# Binder Mutations Against a BrnT Family Toxin

The target is a BrnT family toxin from bacteria.

Target sequence: MPAIFDEIEWDQGNRDKCGKHGVSVDEIEYALRGLPLIVEDPSHSTQEQRFRAIGRNEAGRPIFVVFTVRQRGERFLARPLSARYMHSKEVRFYEQDQA

Starting binder sequence: DKFARELKALRDEYLTRLENYQKRIGLDPALGAEVKAELEAKANEAIATYEEIAAGLGPDQYDELYAAYLDVMFAIIDHFYNKSDKTDELLAAQ

Here is the predicted structure of the unmutated complex.
């Protein structure tokens, strides 16, 4: 699990939003609980910090997840907002890109 | 609308990235212009969908507005990479 959050938070609202592009909750959890590449999203950071995660499902298929981090007491919870599968050129761009 | 402005800026950024890529790999400028026009048309269609959804939402429906913004942002990015692939195909054929 990445160091910036301790757990993943789901409610009815974000389950519905994240399912729109055919990526399951289980796939999002697998991607985020692994070793995703995480990039802060500065274009939306004026009120609530947003992050982009490039991870993979169990089959190794790349997944792009947008999430926020919310503090609950001493714990930080990742709240996924949206997810989709990634194009191979897009993955290469994020993974250093120069290959 | 701030999200609409951001989507238009994203479109313009990706159009520039596609053009620069096409020049870098040496694609025929006429073919490159056609592929770029296709990307612009797809991006504009996606932005129009956002604007229709946003017009049906109240200003207090921020979560729904942001979800629509993300859907269209993803569509523009996906269109760009599809057109990058088409650029590669056209280069191989010239």
């Amino acid at each position: 699990m990445p160091a910036i959050f301790d757990e993943i938070e789901w409610d009815q609202g974000n389950r519905d939003k994240c399912g729109k592009h055919g990526v399951s909750v289980d796939e999002i959890e697998y991607a985020l609980r692994g070793l995703p590449l995480i990039v802060e999203d500065p274009s939306h950071s004026t009120q609530e910090q947003r992050f982009r995660a490039i991870g993979r499902n169990e089959a190794g298929r790349p997944i792009f997840v947008v999430f926020t981090v919310r503090q609950r007491g001493e714990r930080f919870l990742a709240r996924p907002l949206s997810a989709r599968y990634m194009h191979s050129k897009e993955v290469r761009f994020y993974e250093q890109d120069q290959a | 609308d701030k999200f609409a402005r951001e989507l238009k800026a994203l479109r313009d950024e990706y159009l520039t990235r596609l053009e620069n890529y096409q020049k870098r790999i040496g694609l025929d400028p006429a073919l490159g212009a056609e592929v770029k026009a296709e990307l612009e048309a797809k991006a504009n269609e996606a932005i129009a969908t956002y604007e229709e959804i946003a017009a049906g939402l109240g200003p207090d429906q921020y979560d729904e507005l942001y979800a629509a913004y993300l859907d269209v942002m993803f569509a523009i990015i996906d269109h760009f990479y599809n057109k990058s692939d088409k650029t590669d195909e056209l280069l191989a054929a010239q």

Structures and binding effects alike are computational predictions here; no experimental measurement stands behind any of them.

## 1. Trial 1: positions 63 and 84

Q: The starting design is the first reference. What do two mutations in the binder's helix 3 do together: glutamine in place of Asp63 and tryptophan in place of Ser84?

A: The pair ranks worse than the reference, which stays as it is. Neither the reference nor the variant is placed on the target with confidence, so no contact can be compared at either position. The mutations remove a negative charge and add a large aromatic ring, but the models don't show which change matters, or why.

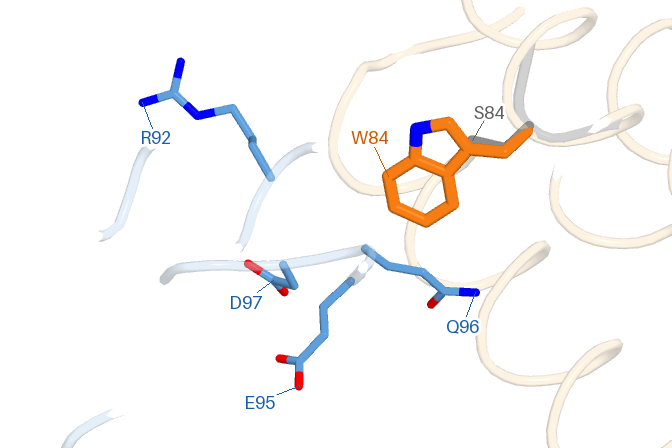
Tryptophan (orange) in place of the binder's Ser84 (gray), near the target's Arg92, Glu95, Gln96 and Asp97 (blue), with the old binder laid onto the new pose. Dashes in these pictures mark polar contacts in a single prediction; some don't hold up in repeat predictions, and the text doesn't count them.

## 2. Trial 2: positions 3 and 17

Q: In helix 1 of the binder, histidine in place of Phe3 is combined with serine in place of Arg17. How does the pair compare?

A: It comes out behind in the prediction, and the reference is kept. Again, neither model offers a dependable placement, so the contacts can't explain the result. Phe3 loses a hydrophobic ring and Arg17 loses a long, positively charged side chain. Either loss could matter, and the trial can't separate them.

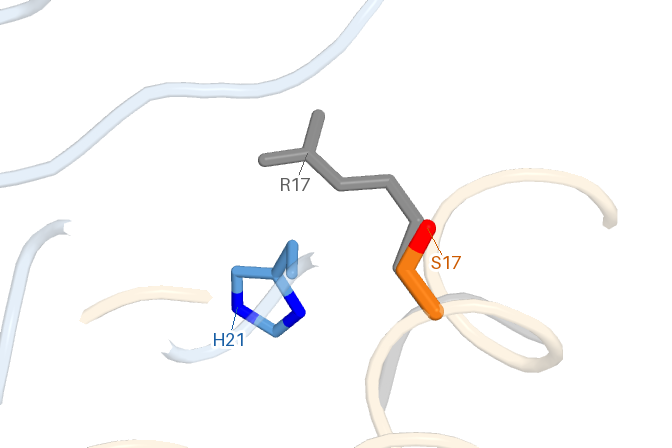
Serine in place of the binder's Arg17, with the target's His21 drawn and the old binder laid onto the new pose.

## 3. Trial 3: positions 6 and 81

Q: Methionine in place of Glu6, in helix 1, is joined by phenylalanine in place of Tyr81, in helix 3. Does the pair help?

A: Predicted binding is reduced, and neither mutation is carried forward. The first exchanges a negative charge for a hydrophobic side chain; the second keeps the aromatic ring but drops its hydroxyl. With no trustworthy pose before or after, the cause stays open.

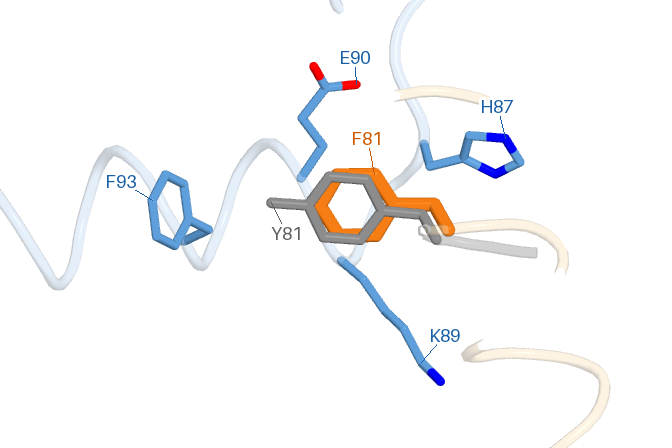
Phenylalanine in place of the binder's Tyr81, with the target's His87, Lys89, Glu90 and Phe93 drawn.

## 4. Trial 4: positions 69 and 81

Q: Two tyrosines in helix 3 change at once, with glutamine in place of Tyr69 and glycine in place of Tyr81. What follows?

A: The variant ranks worse, so the starting design is still the reference. Two aromatic rings disappear, and glycine leaves no side chain at all at position 81. Glycine also tends to loosen helices, which may contribute. The placement is uncertain on both sides of the comparison, so this remains a guess.

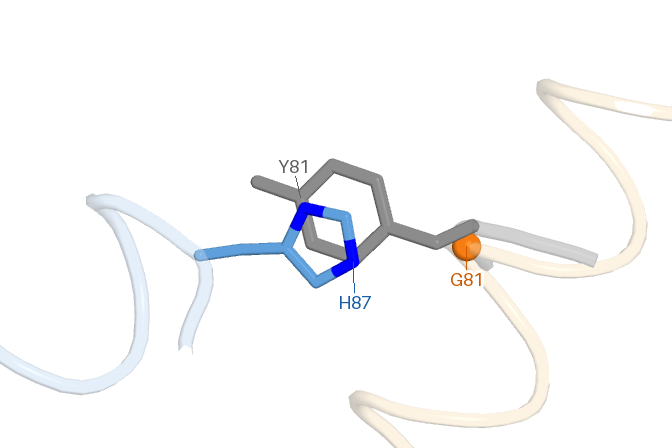
Glycine in place of the binder's Tyr81, with the target's His87 drawn and the old binder laid onto the new pose.

## 5. Trial 5: positions 21 and 41

Q: Aspartate in place of Tyr21, in helix 1, is paired with glutamate in place of Ala41, in helix 2. Where does this leave the design?

A: It ranks better, and both mutations are carried forward in a new reference. This variant also has a confidently predicted placement, which the starting design lacks. Yet neither Asp21 nor Glu41 keeps a steady contact with the target. The contacts therefore don't explain the gain, and the two mutations can't be credited separately.

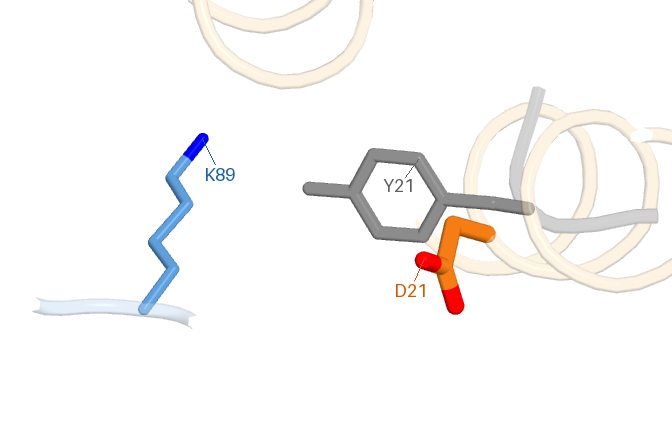
Aspartate in place of the binder's Tyr21, with the target's Lys89 drawn.

## 6. Trial 6: position 81 alone

Q: Glycine in place of Tyr81 now comes by itself, on the new reference. How much does this one side chain matter?

A: A great deal: the variant ranks far worse and is dropped. In the reference, Tyr81 lies against the target's His87, Lys89 and Glu90. With glycine, the model no longer settles on a reliable placement. The likely reason is the loss of a broad aromatic side chain that glycine has no means of replacing.

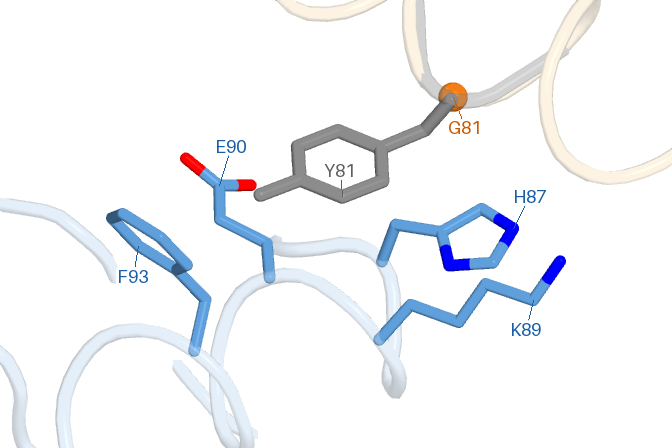
Glycine in place of the binder's Tyr81, laid onto the earlier design's pose, with the target's His87, Lys89, Glu90 and Phe93 drawn.

## 7. Trial 7: position 62

Q: Near the start of helix 3, histidine takes the place of Tyr62. Can a smaller, more polar ring serve here?

A: Predicted affinity is far lower, and the reference stands. Tyr62 makes only marginal contact with the target's Thr46 and Arg50, yet the variant loses its confident placement. Histidine's smaller ring may fill this edge of the interface less well, though such slight contacts hardly account for so large a drop.

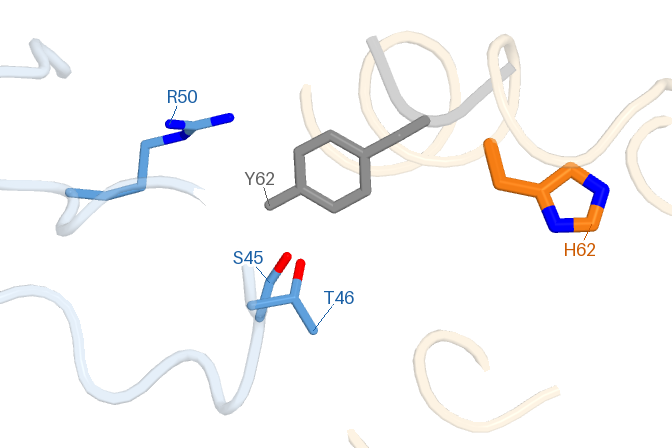
Histidine in place of the binder's Tyr62, laid onto the earlier design's pose, with the target's Ser45, Thr46 and Arg50 drawn.

## 8. Trial 8: position 67

Q: Midway along helix 3, aspartate in place of Ala67 adds a negative charge. What does it do?

A: The variant ranks better and becomes the new reference, so Asp67 is carried forward. Ala67 only grazes the target's Lys17. Asp67 sits closely against Lys17 and forms a salt bridge with Lys20, while the binder's Tyr62 gains contact with the target's Gln47. A negative charge facing two lysines is the probable source of the gain.

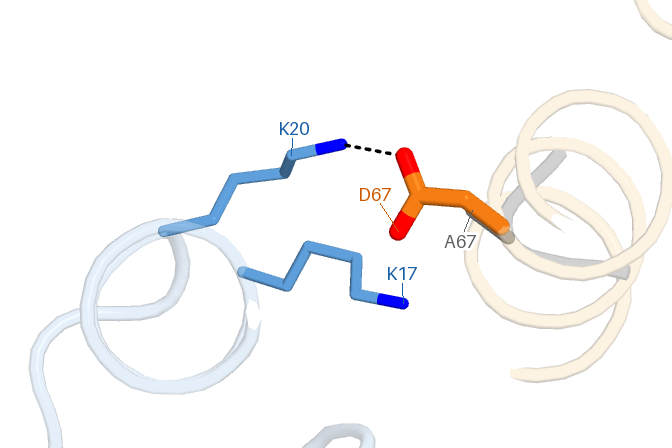
Aspartate in place of the binder's Ala67, with the target's Lys17 and Lys20 drawn.

## 9. Trial 9: position 71

Q: One helical turn further on, glutamate replaces Asp71. The charge is the same and the side chain is longer. Does length matter?

A: Predicted binding is essentially unchanged, and the reference keeps Asp71. Both side chains form a salt bridge with the target's Lys20 and a hydrogen bond to its His21. Elsewhere, the binder's Asp67 shifts its salt bridge from Lys20 to Lys17, and Asp78 rather than Asp85 hydrogen-bonds to the target's His87. Keeping the negative charge probably explains the near tie.

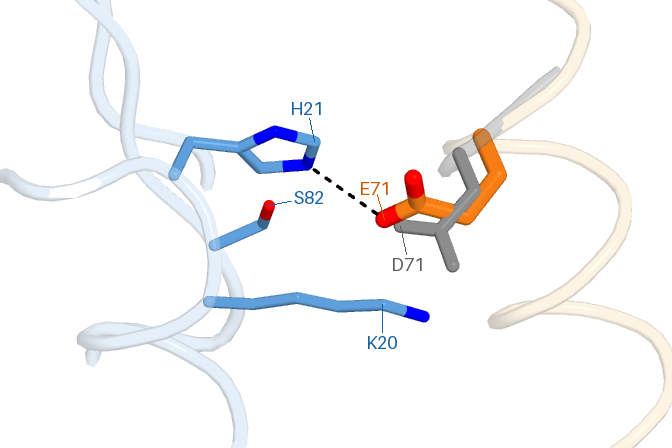
Glutamate in place of the binder's Asp71, with the target's Lys20, His21 and Ser82 drawn.

## 10. Trial 10: positions 67 and 71

Q: Asparagine in place of Asp67 comes together with lysine in place of Asp71. What happens when both negative charges go?

A: The pair comes out far behind in the prediction, and the reference is unchanged. Both aspartates form salt bridges with the target's Lys20, and Asp71 also hydrogen-bonds to His21. The variant has no dependable placement. Asparagine is neutral and lysine would bring a positive charge towards positive charges, so lost attraction is a reasonable inference, though the shares of the two mutations are unknown.

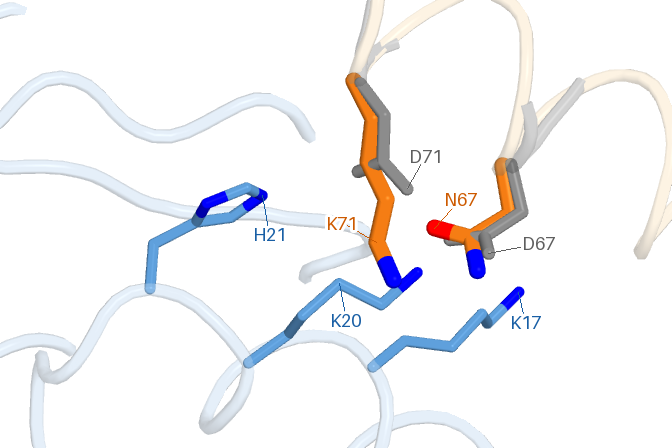
Lysine in place of Asp71 and asparagine in place of Asp67 on the binder, laid onto the earlier design's pose, with the target's Lys17, Lys20 and His21 drawn.

## 11. Trial 11: positions 2 and 77

Q: Glutamate in place of Lys2, at the start of helix 1, is combined with threonine in place of Ile77, in helix 3. Is the exchange favorable?

A: Yes, it ranks better, and both mutations join the reference. The contacts alone would not suggest it. The Lys2 side chain hydrogen-bonds to the backbone of the target's His44, whereas Glu2 touches that residue only lightly. Thr77 keeps the same marginal contact with Arg84 and Glu90 that Ile77 has. The source of the gain is unexplained, and neither mutation can claim it.

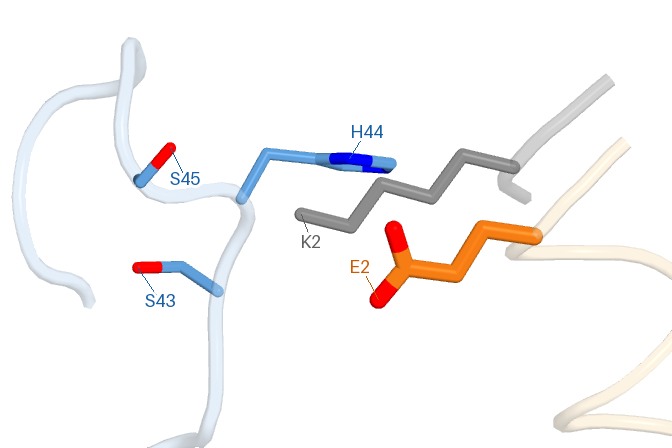
Glutamate in place of the binder's Lys2, with the target's Ser43, His44 and Ser45 drawn.

## 12. Trial 12: positions 63 and 66

Q: In helix 3, phenylalanine in place of Asp63 is tried with histidine in place of Tyr66. Does the interface tolerate the pair?

A: It ranks far worse, and the reference stays. There, Asp63 forms a salt bridge with the target's Arg50, while Tyr66 hydrogen-bonds to Asp41 and lies against Arg50, Val66 and Leu81. The variant isn't confidently placed. Phenylalanine can't form that salt bridge, a likely part of the loss, but histidine's share is hidden.

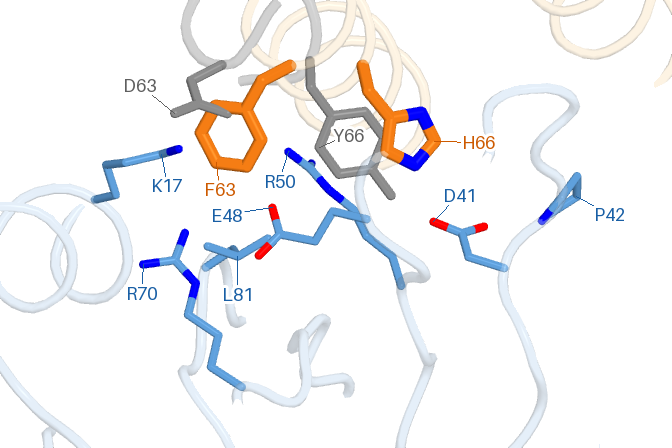
Histidine in place of Tyr66 and phenylalanine in place of Asp63 on the binder, with the target's Lys17, Asp41, Pro42, Glu48, Arg50, Arg70 and Leu81 drawn.

## 13. Trial 13: positions 71 and 85

Q: Two aspartates in helix 3 give way to uncharged side chains: tryptophan in place of Asp71 and valine in place of Asp85. What is the effect?

A: Predicted affinity is far lower, so neither mutation is kept. In the reference, Asp71 pairs with the target's Lys20 and hydrogen-bonds to His21, while Asp85 pairs with Lys89 and hydrogen-bonds to His87. No reliable pose remains for the variant. Losing two negative charges beside lysines probably hurts, but the trial doesn't divide the blame.

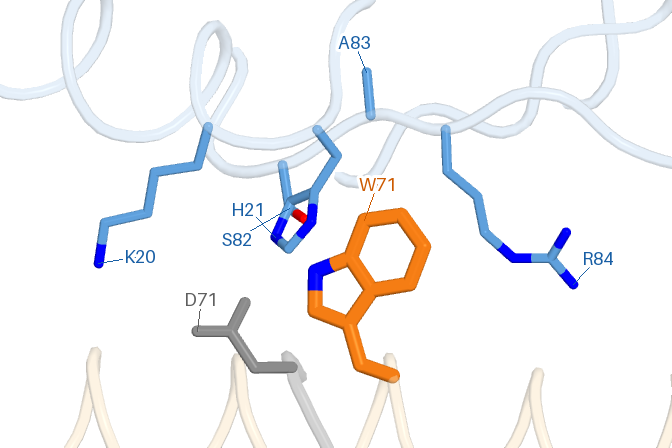
Tryptophan in place of the binder's Asp71, with the target's Lys20, His21, Ser82, Ala83 and Arg84 drawn.

## 14. Trial 14: positions 2 and 17

Q: In helix 1, glutamine replaces both Glu2 and Arg17. How does the double mutation fare?

A: It ranks worse, and the reference remains. Gln2 actually sits closer against the target's His44 than Glu2 does. Gln17, however, has no steady contact, whereas Arg17 lies against the target's Phe93. That lost contact may outweigh the gain at position 2, although the pairing leaves this unproven.

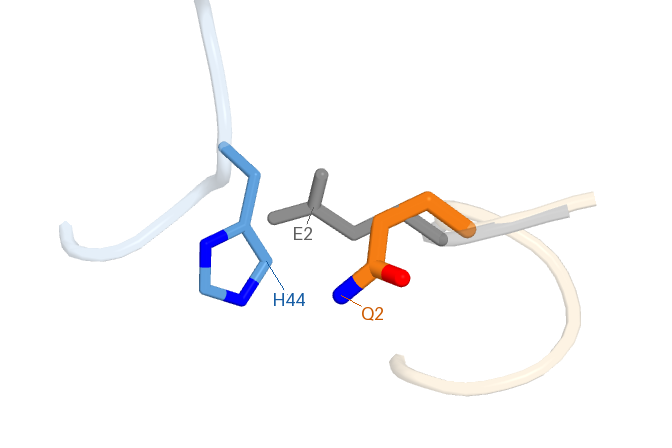
Glutamine in place of the binder's Glu2, with the target's His44 drawn.

## 15. Trial 15: position 50

Q: Phenylalanine in place of Tyr50, in helix 2, removes a single hydroxyl. Does so small a mutation register?

A: It does, strongly: the variant ranks far worse and is set aside. Neither side chain has a steady contact with the target, yet the whole pose shifts. The binder's Tyr66, Leu70 and Phe74 lose their respective contacts with the target's Leu81, Val66 and Ser82, while Glu13 gains a salt bridge with Arg52 and Ser84 moves against Lys89. Direct contacts at position 50 don't explain the shift.

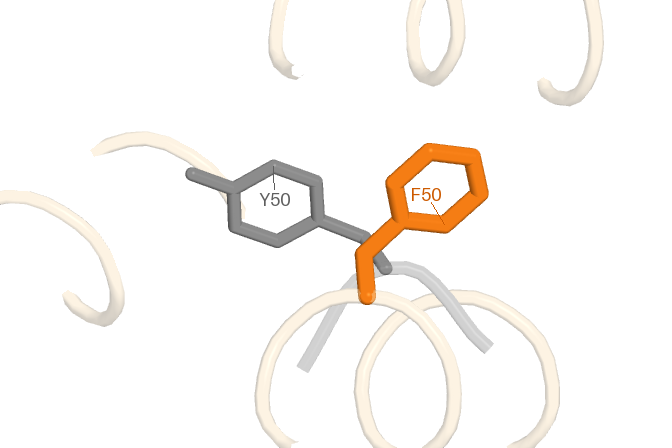
Phenylalanine in place of the binder's Tyr50, with the old binder laid onto the new pose and no target residue close enough to be drawn.

## 16. Trial 16: positions 2 and 17 again

Q: Helix 1 now receives two rings, with histidine in place of Glu2 and tryptophan in place of Arg17. Do they improve matters?

A: No, the pair comes out far behind, and the reference is retained. Locally the contacts look good: the His2 side chain hydrogen-bonds to the backbone of the target's Ser43 and sits against His44, while Trp17 still meets Phe93. The binder's Asp67 trades its salt bridge with Lys20 for one with Lys17. None of this accounts for so large a drop.

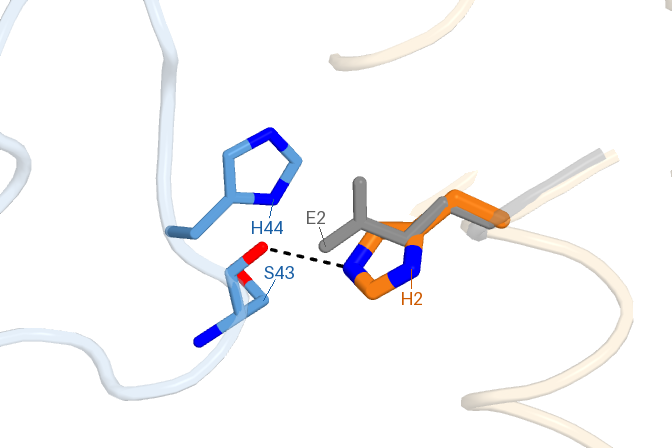
Histidine in place of the binder's Glu2, with the target's Ser43 and His44 drawn.

## 17. Trial 17: positions 67 and 71 again

Q: Glutamate in place of Asp67 keeps a negative charge, while arginine in place of Asp71 reverses one. What does the combination do?

A: Predicted binding is greatly reduced, and both aspartates stay in the reference. The variant has no confident placement to set against the reference's salt bridges with the target's Lys20. Arginine at position 71 would face that lysine with a like charge, so repulsion is a plausible cause. Whether the longer glutamate also does harm can't be told.

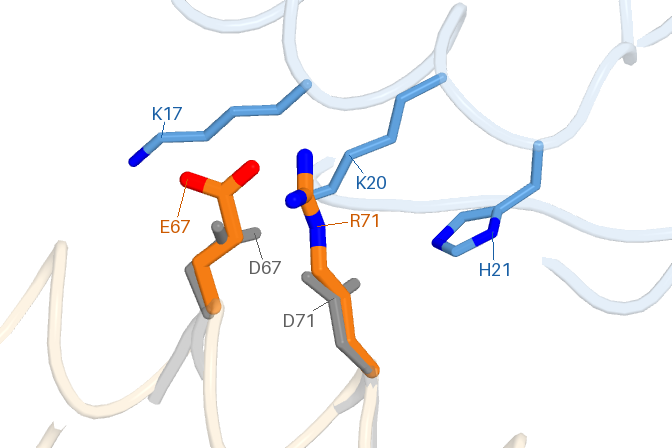
Arginine in place of Asp71 and glutamate in place of Asp67 on the binder, laid onto the earlier design's pose, with the target's Lys17, Lys20 and His21 drawn.

## 18. Trial 18: positions 67 and 85

Q: Tyrosine in place of Asp67 and asparagine in place of Asp85 remove two more negative charges from helix 3. Can other contacts compensate?

A: Not in this prediction: the pair ranks far worse, and the reference holds. Tyr67 does lie against the target's Lys17 and Leu81, but the salt bridge with Lys20 is gone. Asn85 keeps only faint contact with His87 and Lys89, without the salt bridge to Lys89, and the pose shifts. Lost charge pairing is the likeliest reason, with the two mutations still entangled.

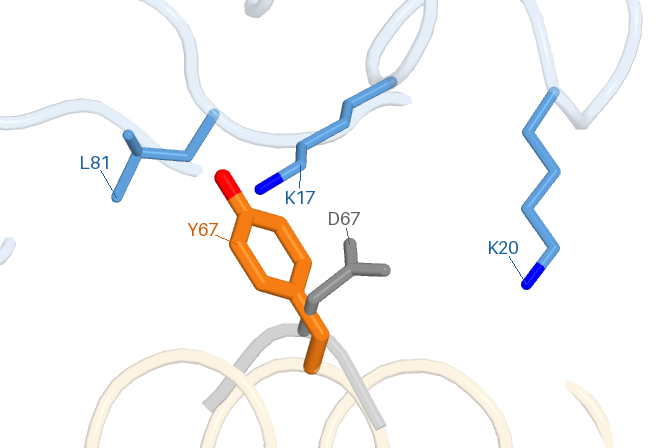
Tyrosine in place of the binder's Asp67, with the target's Lys17, Lys20 and Leu81 drawn.

## 19. Trial 19: position 63 alone

Q: Phenylalanine in place of Asp63 returns, this time without a partner. Is it tolerated on its own?

A: It ranks far worse, and the reference is unchanged. Asp63 forms a salt bridge with the target's Arg50, and the variant has no dependable placement. An uncharged ring can't replace that charge pairing, which probably explains the result. This mutation is therefore damaging by itself in the prediction.

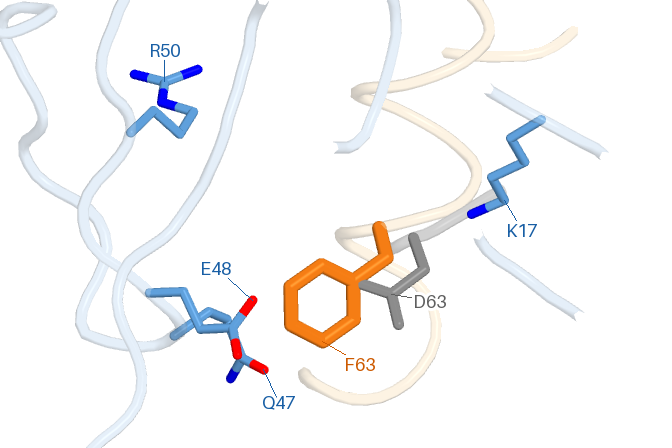
Phenylalanine in place of the binder's Asp63, with the target's Lys17, Gln47, Glu48 and Arg50 drawn.

## The final design

The last reference is the overall best. It carries Asp21, Glu41, Asp67, Glu2 and Thr77, ranks far better than the starting design, and has a confidently predicted interface.

Final binder sequence: DEFARELKALRDEYLTRLENDQKRIGLDPALGAEVKAELEEKANEAIATYEEIAAGLGPDQYDELYDAYLDVMFAITDHFYNKSDKTDELLAAQ

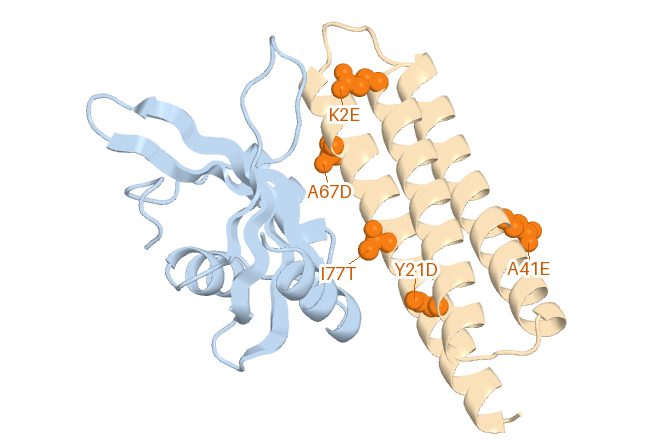
The whole final complex, with the target in pale blue, the binder in pale orange and the side chains that differ from the start as orange spheres.

## What this target wants from a binder

The predictions favor a binder whose helix 3 carries most of the interface, with acidic side chains set among aromatic and hydrophobic ones.

The acidic positions answer the target's basic residues. Asp63 pairs with Arg50, and its replacement by phenylalanine alone is costly. Asp67 and Asp71 serve Lys17 and Lys20: adding Asp67 helps, and glutamate does about as well as aspartate at position 71. Neutral or positive replacements at these two positions fall far behind, though always alongside a second mutation. Asp85 pairs with Lys89, but its importance is likewise seen only in double mutations.

Among the rings, Tyr81 needs real bulk, since glycine alone is strongly disfavored, and Tyr62 doesn't tolerate histidine. Tyr66, Leu70 and Phe74 cover the target's strands, including Val66. Tyr66 is tested only with a partner, and the other two not at all, so keeping them is a cautious choice.

Some lessons lie outside direct contact. Tyr50 is best left alone, although the contacts don't say why. Every replacement of Arg17 comes out behind, but never in isolation. The gains that arrive with Asp21 and Glu41, and with Glu2 and Thr77, remain unexplained.

What to avoid, then, is placing positive charge opposite Lys17 and Lys20, trading the helix 3 aspartates for uncharged side chains, and trimming its tyrosines. A new local contact is no guarantee either: histidine at position 2 and tyrosine at position 67 both make contacts in variants that rank far worse.